Designing a nanobody against an ArsR-type helix-turn-helix protein

How does a binder hold a helical surface where acids and amides lie beside small patches of hydrocarbon? Covering the hydrocarbon is favorable, but each polar group that loses its water needs a new partner. That is the problem posed by this site on an HTH ArsR-type domain-containing protein from Bacilli.

The target sequence is: MYYNQRGDEMSVEHGSDECKQLIRDNVDIDFFRTVFDPVRSELIVFLASNGEMTVGDIADNYPQNRSVISRHLDIMFRYNIVQRRKEGREVYYQINRDLIVSKFQQTSENMTALMNLK

The starting nanobody is: EVQLVESGGGLVQPGGSLRLSCAASGFTFSKYNMSWVRQAPGKGLEWIGTISYGGETYYNPSLKSLVTISRDNSKNTLYLQMNSLRAEDTATYYCAASRLILKGYLIRLMDYWGQGTTVTVSS

Predicted starting complex, target first:
Amino acid sequence: MYYNQRGDEMSVEHGSDECKQLIRDNVDIDFFRTVFDPVRSELIVFLASNGEMTVGDIADNYPQNRSVISRHLDIMFRYNIVQRRKEGREVYYQINRDLIVSKFQQTSENMTALMNLK
Amino acid sequence: EVQLVESGGGLVQPGGSLRLSCAASGFTFSKYNMSWVRQAPGKGLEWIGTISYGGETYYNPSLKSLVTISRDNSKNTLYLQMNSLRAEDTATYYCAASRLILKGYLIRLMDYWGQGTTVTVSS
Repeated sequence: MYYNQRGDEMSVEHGSDECKQLIRDNVDIDFFRTVFDPVRSELIVFLASNGEMTVGDIADNYPQNRSVISRHLDIMFRYNIVQRRKEGREVYYQINRDLIVSKFQQTSENMTALMNLK
Repeated sequence: EVQLVESGGGLVQPGGSLRLSCAASGFTFSKYNMSWVRQAPGKGLEWIGTISYGGETYYNPSLKSLVTISRDNSKNTLYLQMNSLRAEDTATYYCAASRLILKGYLIRLMDYWGQGTTVTVSS
């Protein structure tokens, strides 16, 4: 598939590899998979309810050991779901509300735009 | 009225470098993904790359080592840095804007196009 003029002779067929890639490029599945993990979704609710907390204080609220909780928080940080700051020997996490809201909003808009394609 | 205005084109010697700019107006620049596309004389459109509204960059694999795309949302401006230019890089260079991230052959779906700036690489 190639282009010769703006918009000329190009098509996206339903179910084509191009269509699948367009969807993957405009719906960040890895972000949503990260958010909807059973442990991480509970951490998100907890942090949204309680504000900024240390790793230790967060982990004290869960049956998993601290290293498991810390790994989940690190994954969430890598995806910008939480913000991290260090103060002395303590590491603090808080929810990145603006990023989460923005991701849902942009995905909804992108899905609408994808549905309007021929 | 939406406008995309490319600038910085001209004559450059082989091996040289050039920086193109695209000034945008008439839409919310920070909400759009921006792309560079070129057309060599007698050839079809070739996608160079795309920078998302969030700053993530995607490049045509054949050009990845030669180009860098950046944006400055405070100036509503898109940039293309080209290095180690060769005669085959002679083309009209277009900027384009889209709500969706569009790569490669999907450039026909762009919402807005500039008029282009010509780059000539003369040996």

All structures and outcomes here come from computation, with nothing measured at the bench. Numbering runs sequentially along each chain, without an antibody scheme. Edits are always to the binder, and each candidate is compared with the parent, the best design so far.

Problem. In CDR3, K103 forms a salt bridge with target D25, and Y105 grazes target E18. What does K103A/Y105W do?

Solution. Predicted affinity is far lower, and the parent stays. The candidate cannot be placed reliably on the target. Losing the charge pair is a plausible cause, though the larger ring may contribute.

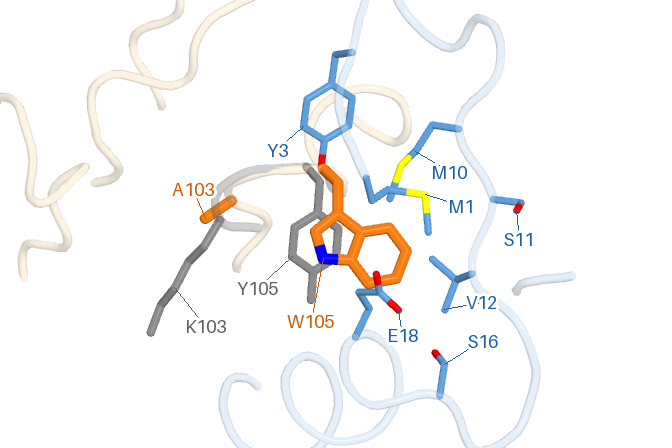
K103A/Y105W on the parent's pose near target M10 and E18, with old side chains gray, new ones orange and target residues blue. The close-ups each come from a single predicted structure, whose polar contacts are dashed; the text follows the consensus of the predictions, so the two can differ.

Problem. Suppose the lysine facing target D25 becomes an amide, and G104, which has no regular partner, gains a branched side chain. How does K103N/G104I fare?

Solution. It comes out far behind in the prediction, with no dependable arrangement. Asparagine cannot replace the positive charge, and isoleucine may forbid a loop shape that glycine allows.

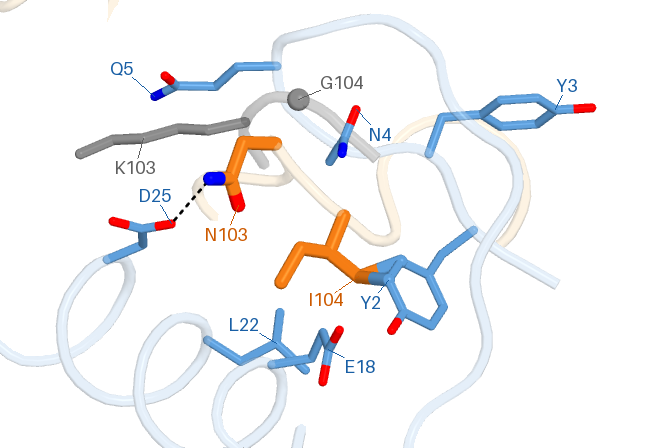
K103N/G104I with target E18, L22 and D25.

Problem. CDR3 residue L100 nestles among target N26, N110, A113, L114 and L117, while binder R108 rests against target M10. What follows from L100H/R108S?

Solution. Predicted affinity decreases sharply, and the new contacts are uncertain. A polar imidazole probably suits the partly hydrocarbon pocket poorly, although the serine's effect cannot be separated.

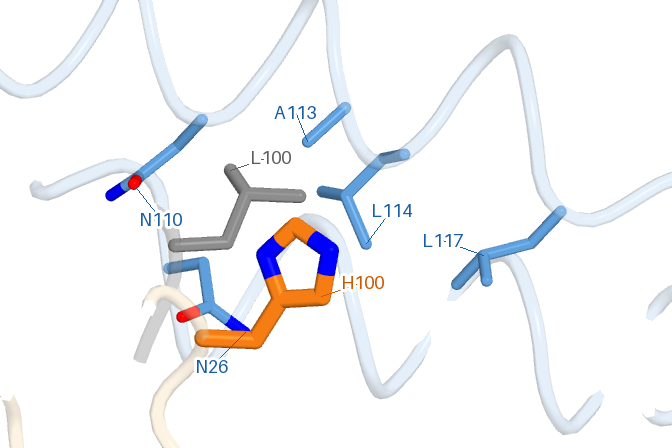
L100H among target N26, N110, A113, L114 and L117.

Problem. Y53 in CDR2 lies against target Q106, L100 occupies its pocket, and I101 makes a backbone hydrogen bond to target N26. What about Y53M/L100Q/I101H?

Solution. The combination is predicted to be very damaging and yields no trustworthy complex. Burying an amide in place of leucine could be costly, but any of the three edits may share the blame.

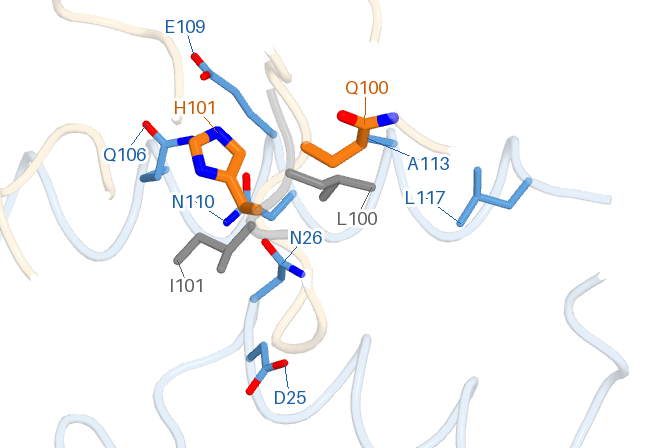
L100Q/I101H on the parent's pose, near target N26, N110, A113 and L117.

Problem. K103Y/G104W/I107M replaces the partner of target D25 and two CDR3 residues without lasting contacts. What do two added rings and a methionine bring?

Solution. They are predicted to diminish binding greatly. No clear placement emerges, so we can only infer that the missing charge or crowding at the former glycine is responsible.

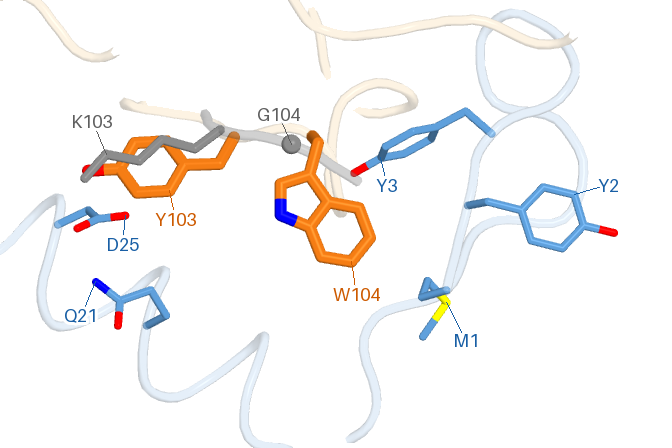
K103Y/G104W on the parent's pose, with target Q21 and D25.

Problem. I101 bonds through its backbone to target N26, and R108 touches target M10. How does I101F/R108M compare?

Solution. Predicted affinity is lower, and the geometry is unresolved. Phenylalanine keeps the same backbone groups, so its bulk or the loss of arginine is the likelier difficulty.

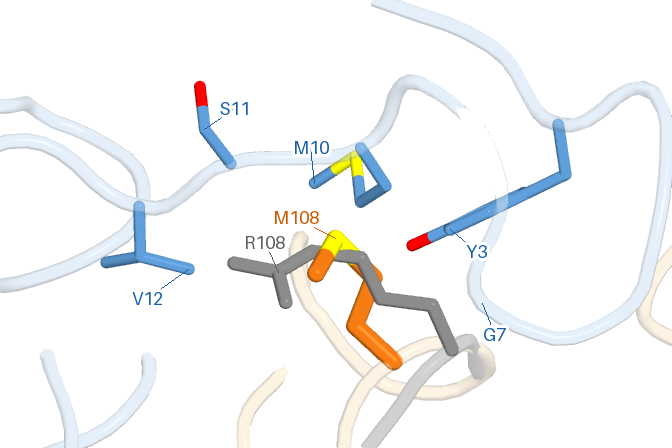
R108M on the parent's pose, near target Y3, M10 and V12.

Problem. Along CDR3, Y105 brushes target E18, L106 meets target L22, and R108 meets target M10. What happens with Y105D/L106F/R108G?

Solution. The edits are predicted to be tolerated, with about no change, and are not kept. F106 spreads across target E18, Q21 and L22, while D105 and G108 only skim target M10 and Y3, respectively. The ring's broader contact may offset what the arginine supplied.

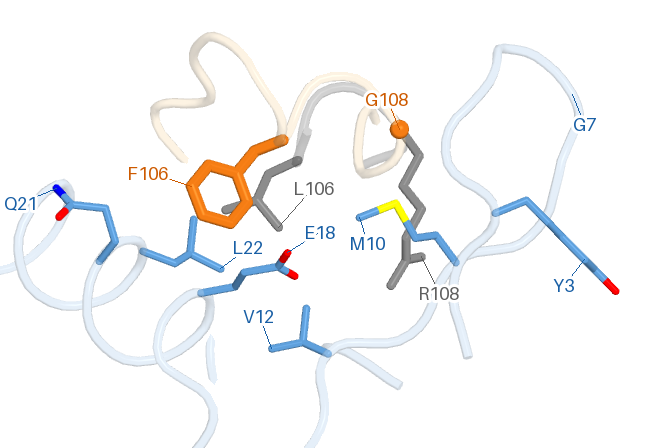
L106F/R108G with target Y3, M10, E18, Q21 and L22.

Problem. Y53 touches target Q106, I101 bonds to target N26, and D111 in CDR3 has no consistent partner. Where does Y53M/I101L/D111E land?

Solution. It comes out ahead in the prediction and becomes the parent. M53 still touches Q106, L101 keeps the backbone bond, and E111 remains unpartnered, so these contacts do not explain the gain. In this new parent, binder R108 forms a salt bridge with target E18.

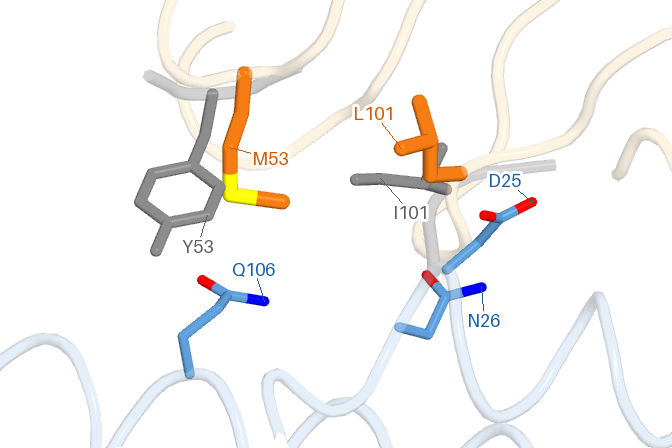
Y53M/I101L with target D25, N26 and Q106.

Problem. L106 now lies against target E18 and L22, near that bridge from R108. What is the effect of L106I/R108L?

Solution. Predicted affinity decreases steeply, leaving no credible pose. Leucine cannot pair with the acid, and branching closer to the backbone at 106 might also disturb the loop.

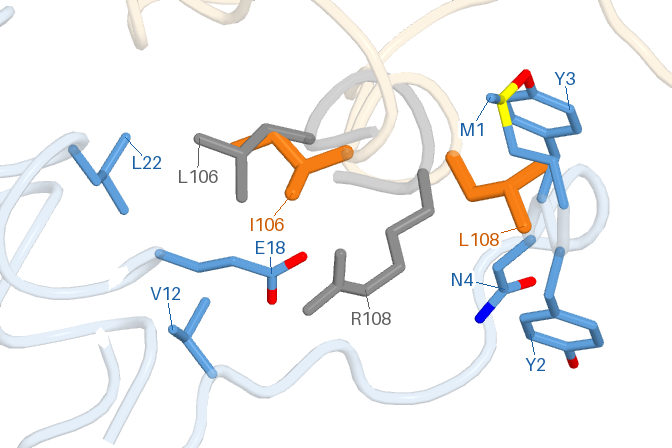
L106I/R108L on the parent's pose, with target E18 and L22.

Problem. L101Y/R108H puts rings at the positions that bond to target N26 and pair with target E18. What would you expect?

Solution. This candidate falls far behind in the prediction, and its contacts cannot be assigned. Histidine is shorter than arginine and mostly neutral, so the bridge probably fails. Tyrosine may also be too bulky at 101.

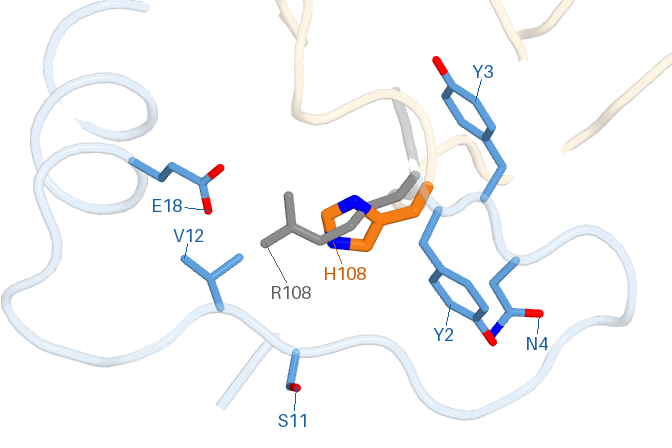
R108H on the parent's pose, near target V12 and E18.

Problem. Within CDR3, L101 bonds to target N26, I107 has no stable contact, and M110 grazes target M10. How does L101P/I107L/M110Y do?

Solution. Predicted affinity is much lower, with no settled complex. Proline lacks a backbone NH and restricts the chain's shape, which could disrupt the bond to N26, though the other edits are not cleared.

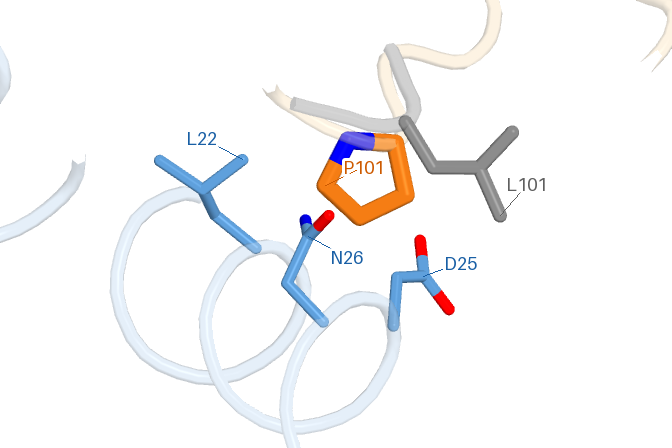
L101P on the parent's pose, with target L22, D25 and N26.

Problem. L100 sits in the pocket by target A113 and L114, and K103 pairs with target D25. What comes of L100N/K103R?

Solution. The pair is predicted to be severely damaging, and the model offers no reliable placement. Asparagine probably fills the pocket poorly. Arginine preserves the charge, but its broader tip may not fit where lysine does.

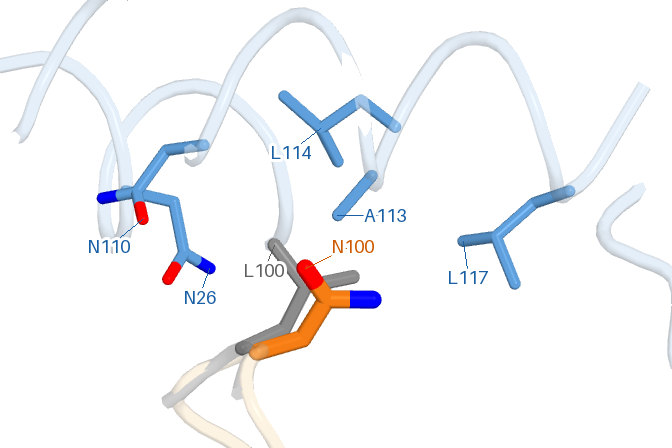
L100N on the parent's pose, among target N26, N110, A113, L114 and L117.

Problem. K31 in CDR1 just reaches target E109, while L106 rests on target E18 and L22. What does K31R/L106S do?

Solution. Predicted affinity increases, and both edits carry forward. R31 forms a salt bridge with E109, and S106 only brushes its former partners. The nanobody shifts, so its Y105 meets target L22 and hydrogen bonds to target D25 and the backbone of target Q21, while its L109 leaves target M10. Arginine's reach and the room freed by serine may both help.

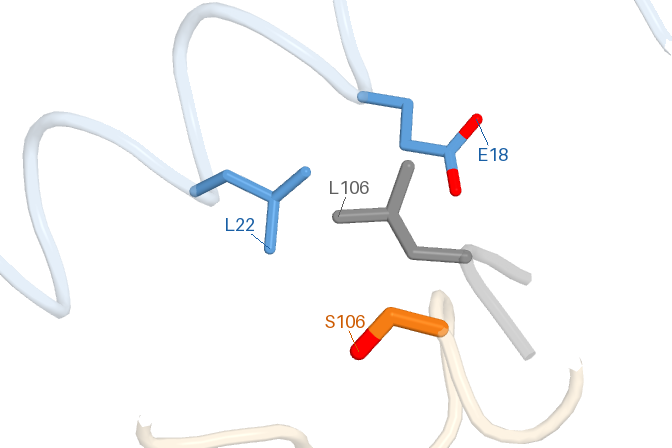
L106S with target E18 and L22.

Problem. In CDR3, R99 lightly touches target N110, and M110 now has no regular contact. What about R99Y/M110F?

Solution. Predicted affinity is essentially unchanged, so the parent stays. Y99 lies against target E109 and A113, while F110 finds no partner. As the pose moves, binder R31 gains a hydrogen bond to target N110 and binder L109 loses its packing against target L117. These changes may cancel.

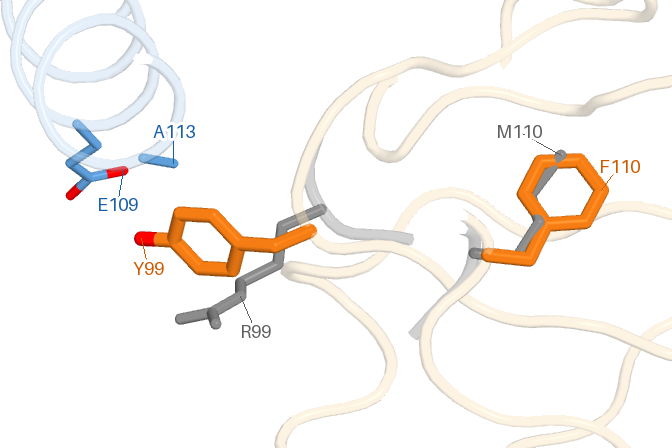
R99Y/M110F with target E109 and A113.

Problem. R31 pairs with target E109, and K103 with target D25. What if they trade side chains, as in R31K/K103R?

Solution. The swap is predicted to diminish binding greatly and gives no convincing pose. Both charges survive, so reach and shape probably matter. Earlier parents carry K31, which casts more suspicion on R103 without isolating it.

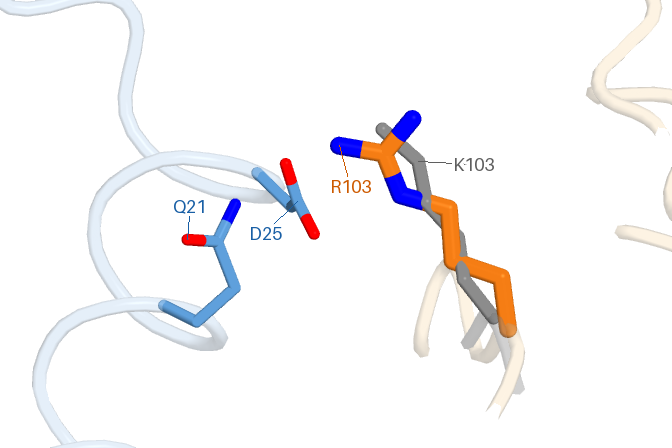
K103R on the parent's pose, with target Q21 and D25.

Problem. G54 in CDR2 has no consistent contact, and R99 skims target N110. How does G54N/R99Y fare?

Solution. It is predicted to boost binding and becomes the parent. N54 hydrogen bonds to target Q106, and Y99 covers target E109 and A113. With a shift in pose, binder R31 bonds to target N110 and binder L101 meets target D25. Since R99Y gives no gain alongside M110F, the new bond between amides is an attractive explanation, though G54N is never tested alone.

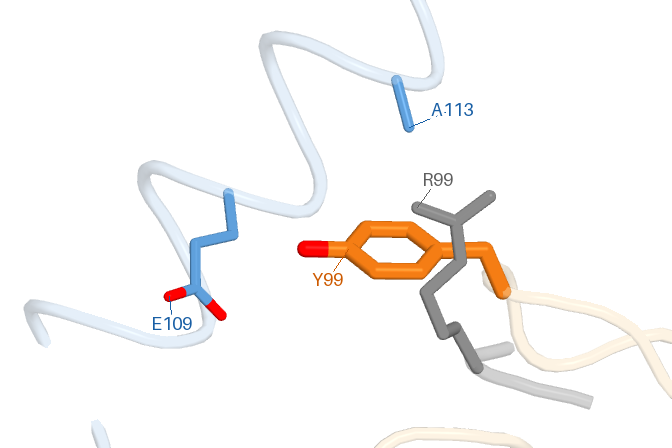
R99Y with target E109 and A113.

Problem. Y99 lies over target E109 and A113, and CDR3 residue L109 makes glancing contact with target E18, L22 and L117. What does Y99F/L109Q do?

Solution. Predicted affinity is far lower, and the parent stands. There is no dependable structure, and the old contacts do not readily explain so large a drop. The tyrosine hydroxyl may suit its polar surroundings, or L109 may support the loop.

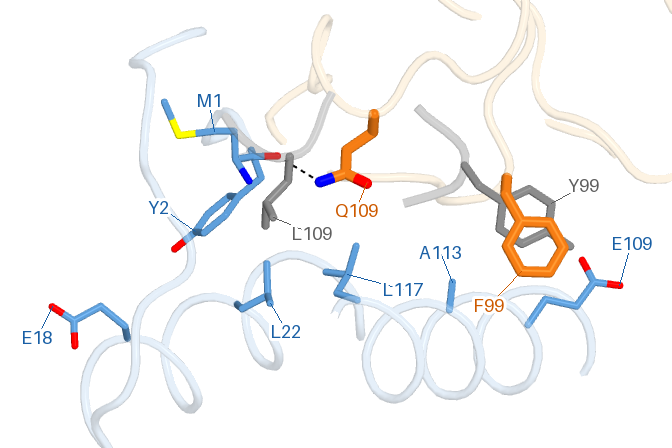
Y99F/L109Q on the parent's pose, with target E18, L22, E109, A113 and L117.

The best design carries K31R/Y53M/G54N/R99Y/I101L/L106S/D111E. It comes out far ahead of the start in the prediction, although confidence in its modelled interface is only moderate.

Its sequence is: EVQLVESGGGLVQPGGSLRLSCAASGFTFSRYNMSWVRQAPGKGLEWIGTISMNGETYYNPSLKSLVTISRDNSKNTLYLQMNSLRAEDTATYYCAASYLLLKGYSIRLMEYWGQGTTVTVSS

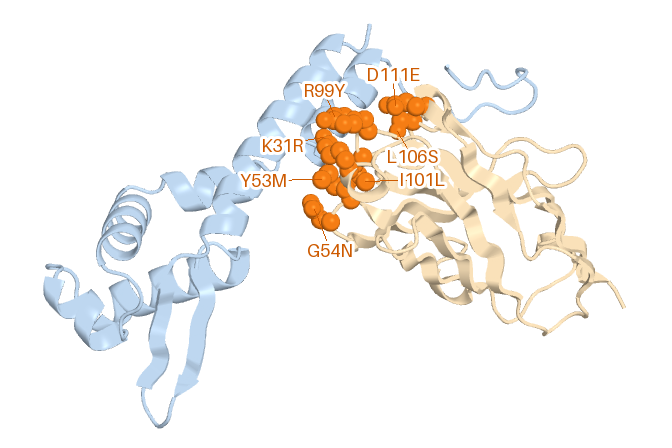
The final complex, with the target pale blue, the binder pale orange and side chains that differ from the start as orange spheres.

What, then, does this target want? The predictions favor a hydrophobic anchor surrounded by well-fitted polar partners. Binder L100 supplies the anchor among target N26, N110, A113, L114 and L117, and neighboring L101 holds target N26 through its backbone. Positive side chains answer the target's acids, with binder R31 at E109, K103 at D25 and R108 at E18.

Tyrosines suit the mixed surfaces, with binder Y99 over target E109 and A113, and binder Y105 combining packing with hydrogen bonds to target Q21 and D25. A small residue at binder 106 may give that ring room. In CDR2, M53 and N54 offer target Q106 a flexible surface and an amide partner.

The predictions disfavor candidates with polar residues at binder 100, aromatic rings or proline at 101, replacements for lysine at 103, or bulk at 104, as well as Y99F/L109Q. Removing R108 is tolerated only alongside Y105D/L106F. Because every candidate combines edits, these preferences are inferences, but they suggest matching each side chain's reach and shape as carefully as its charge.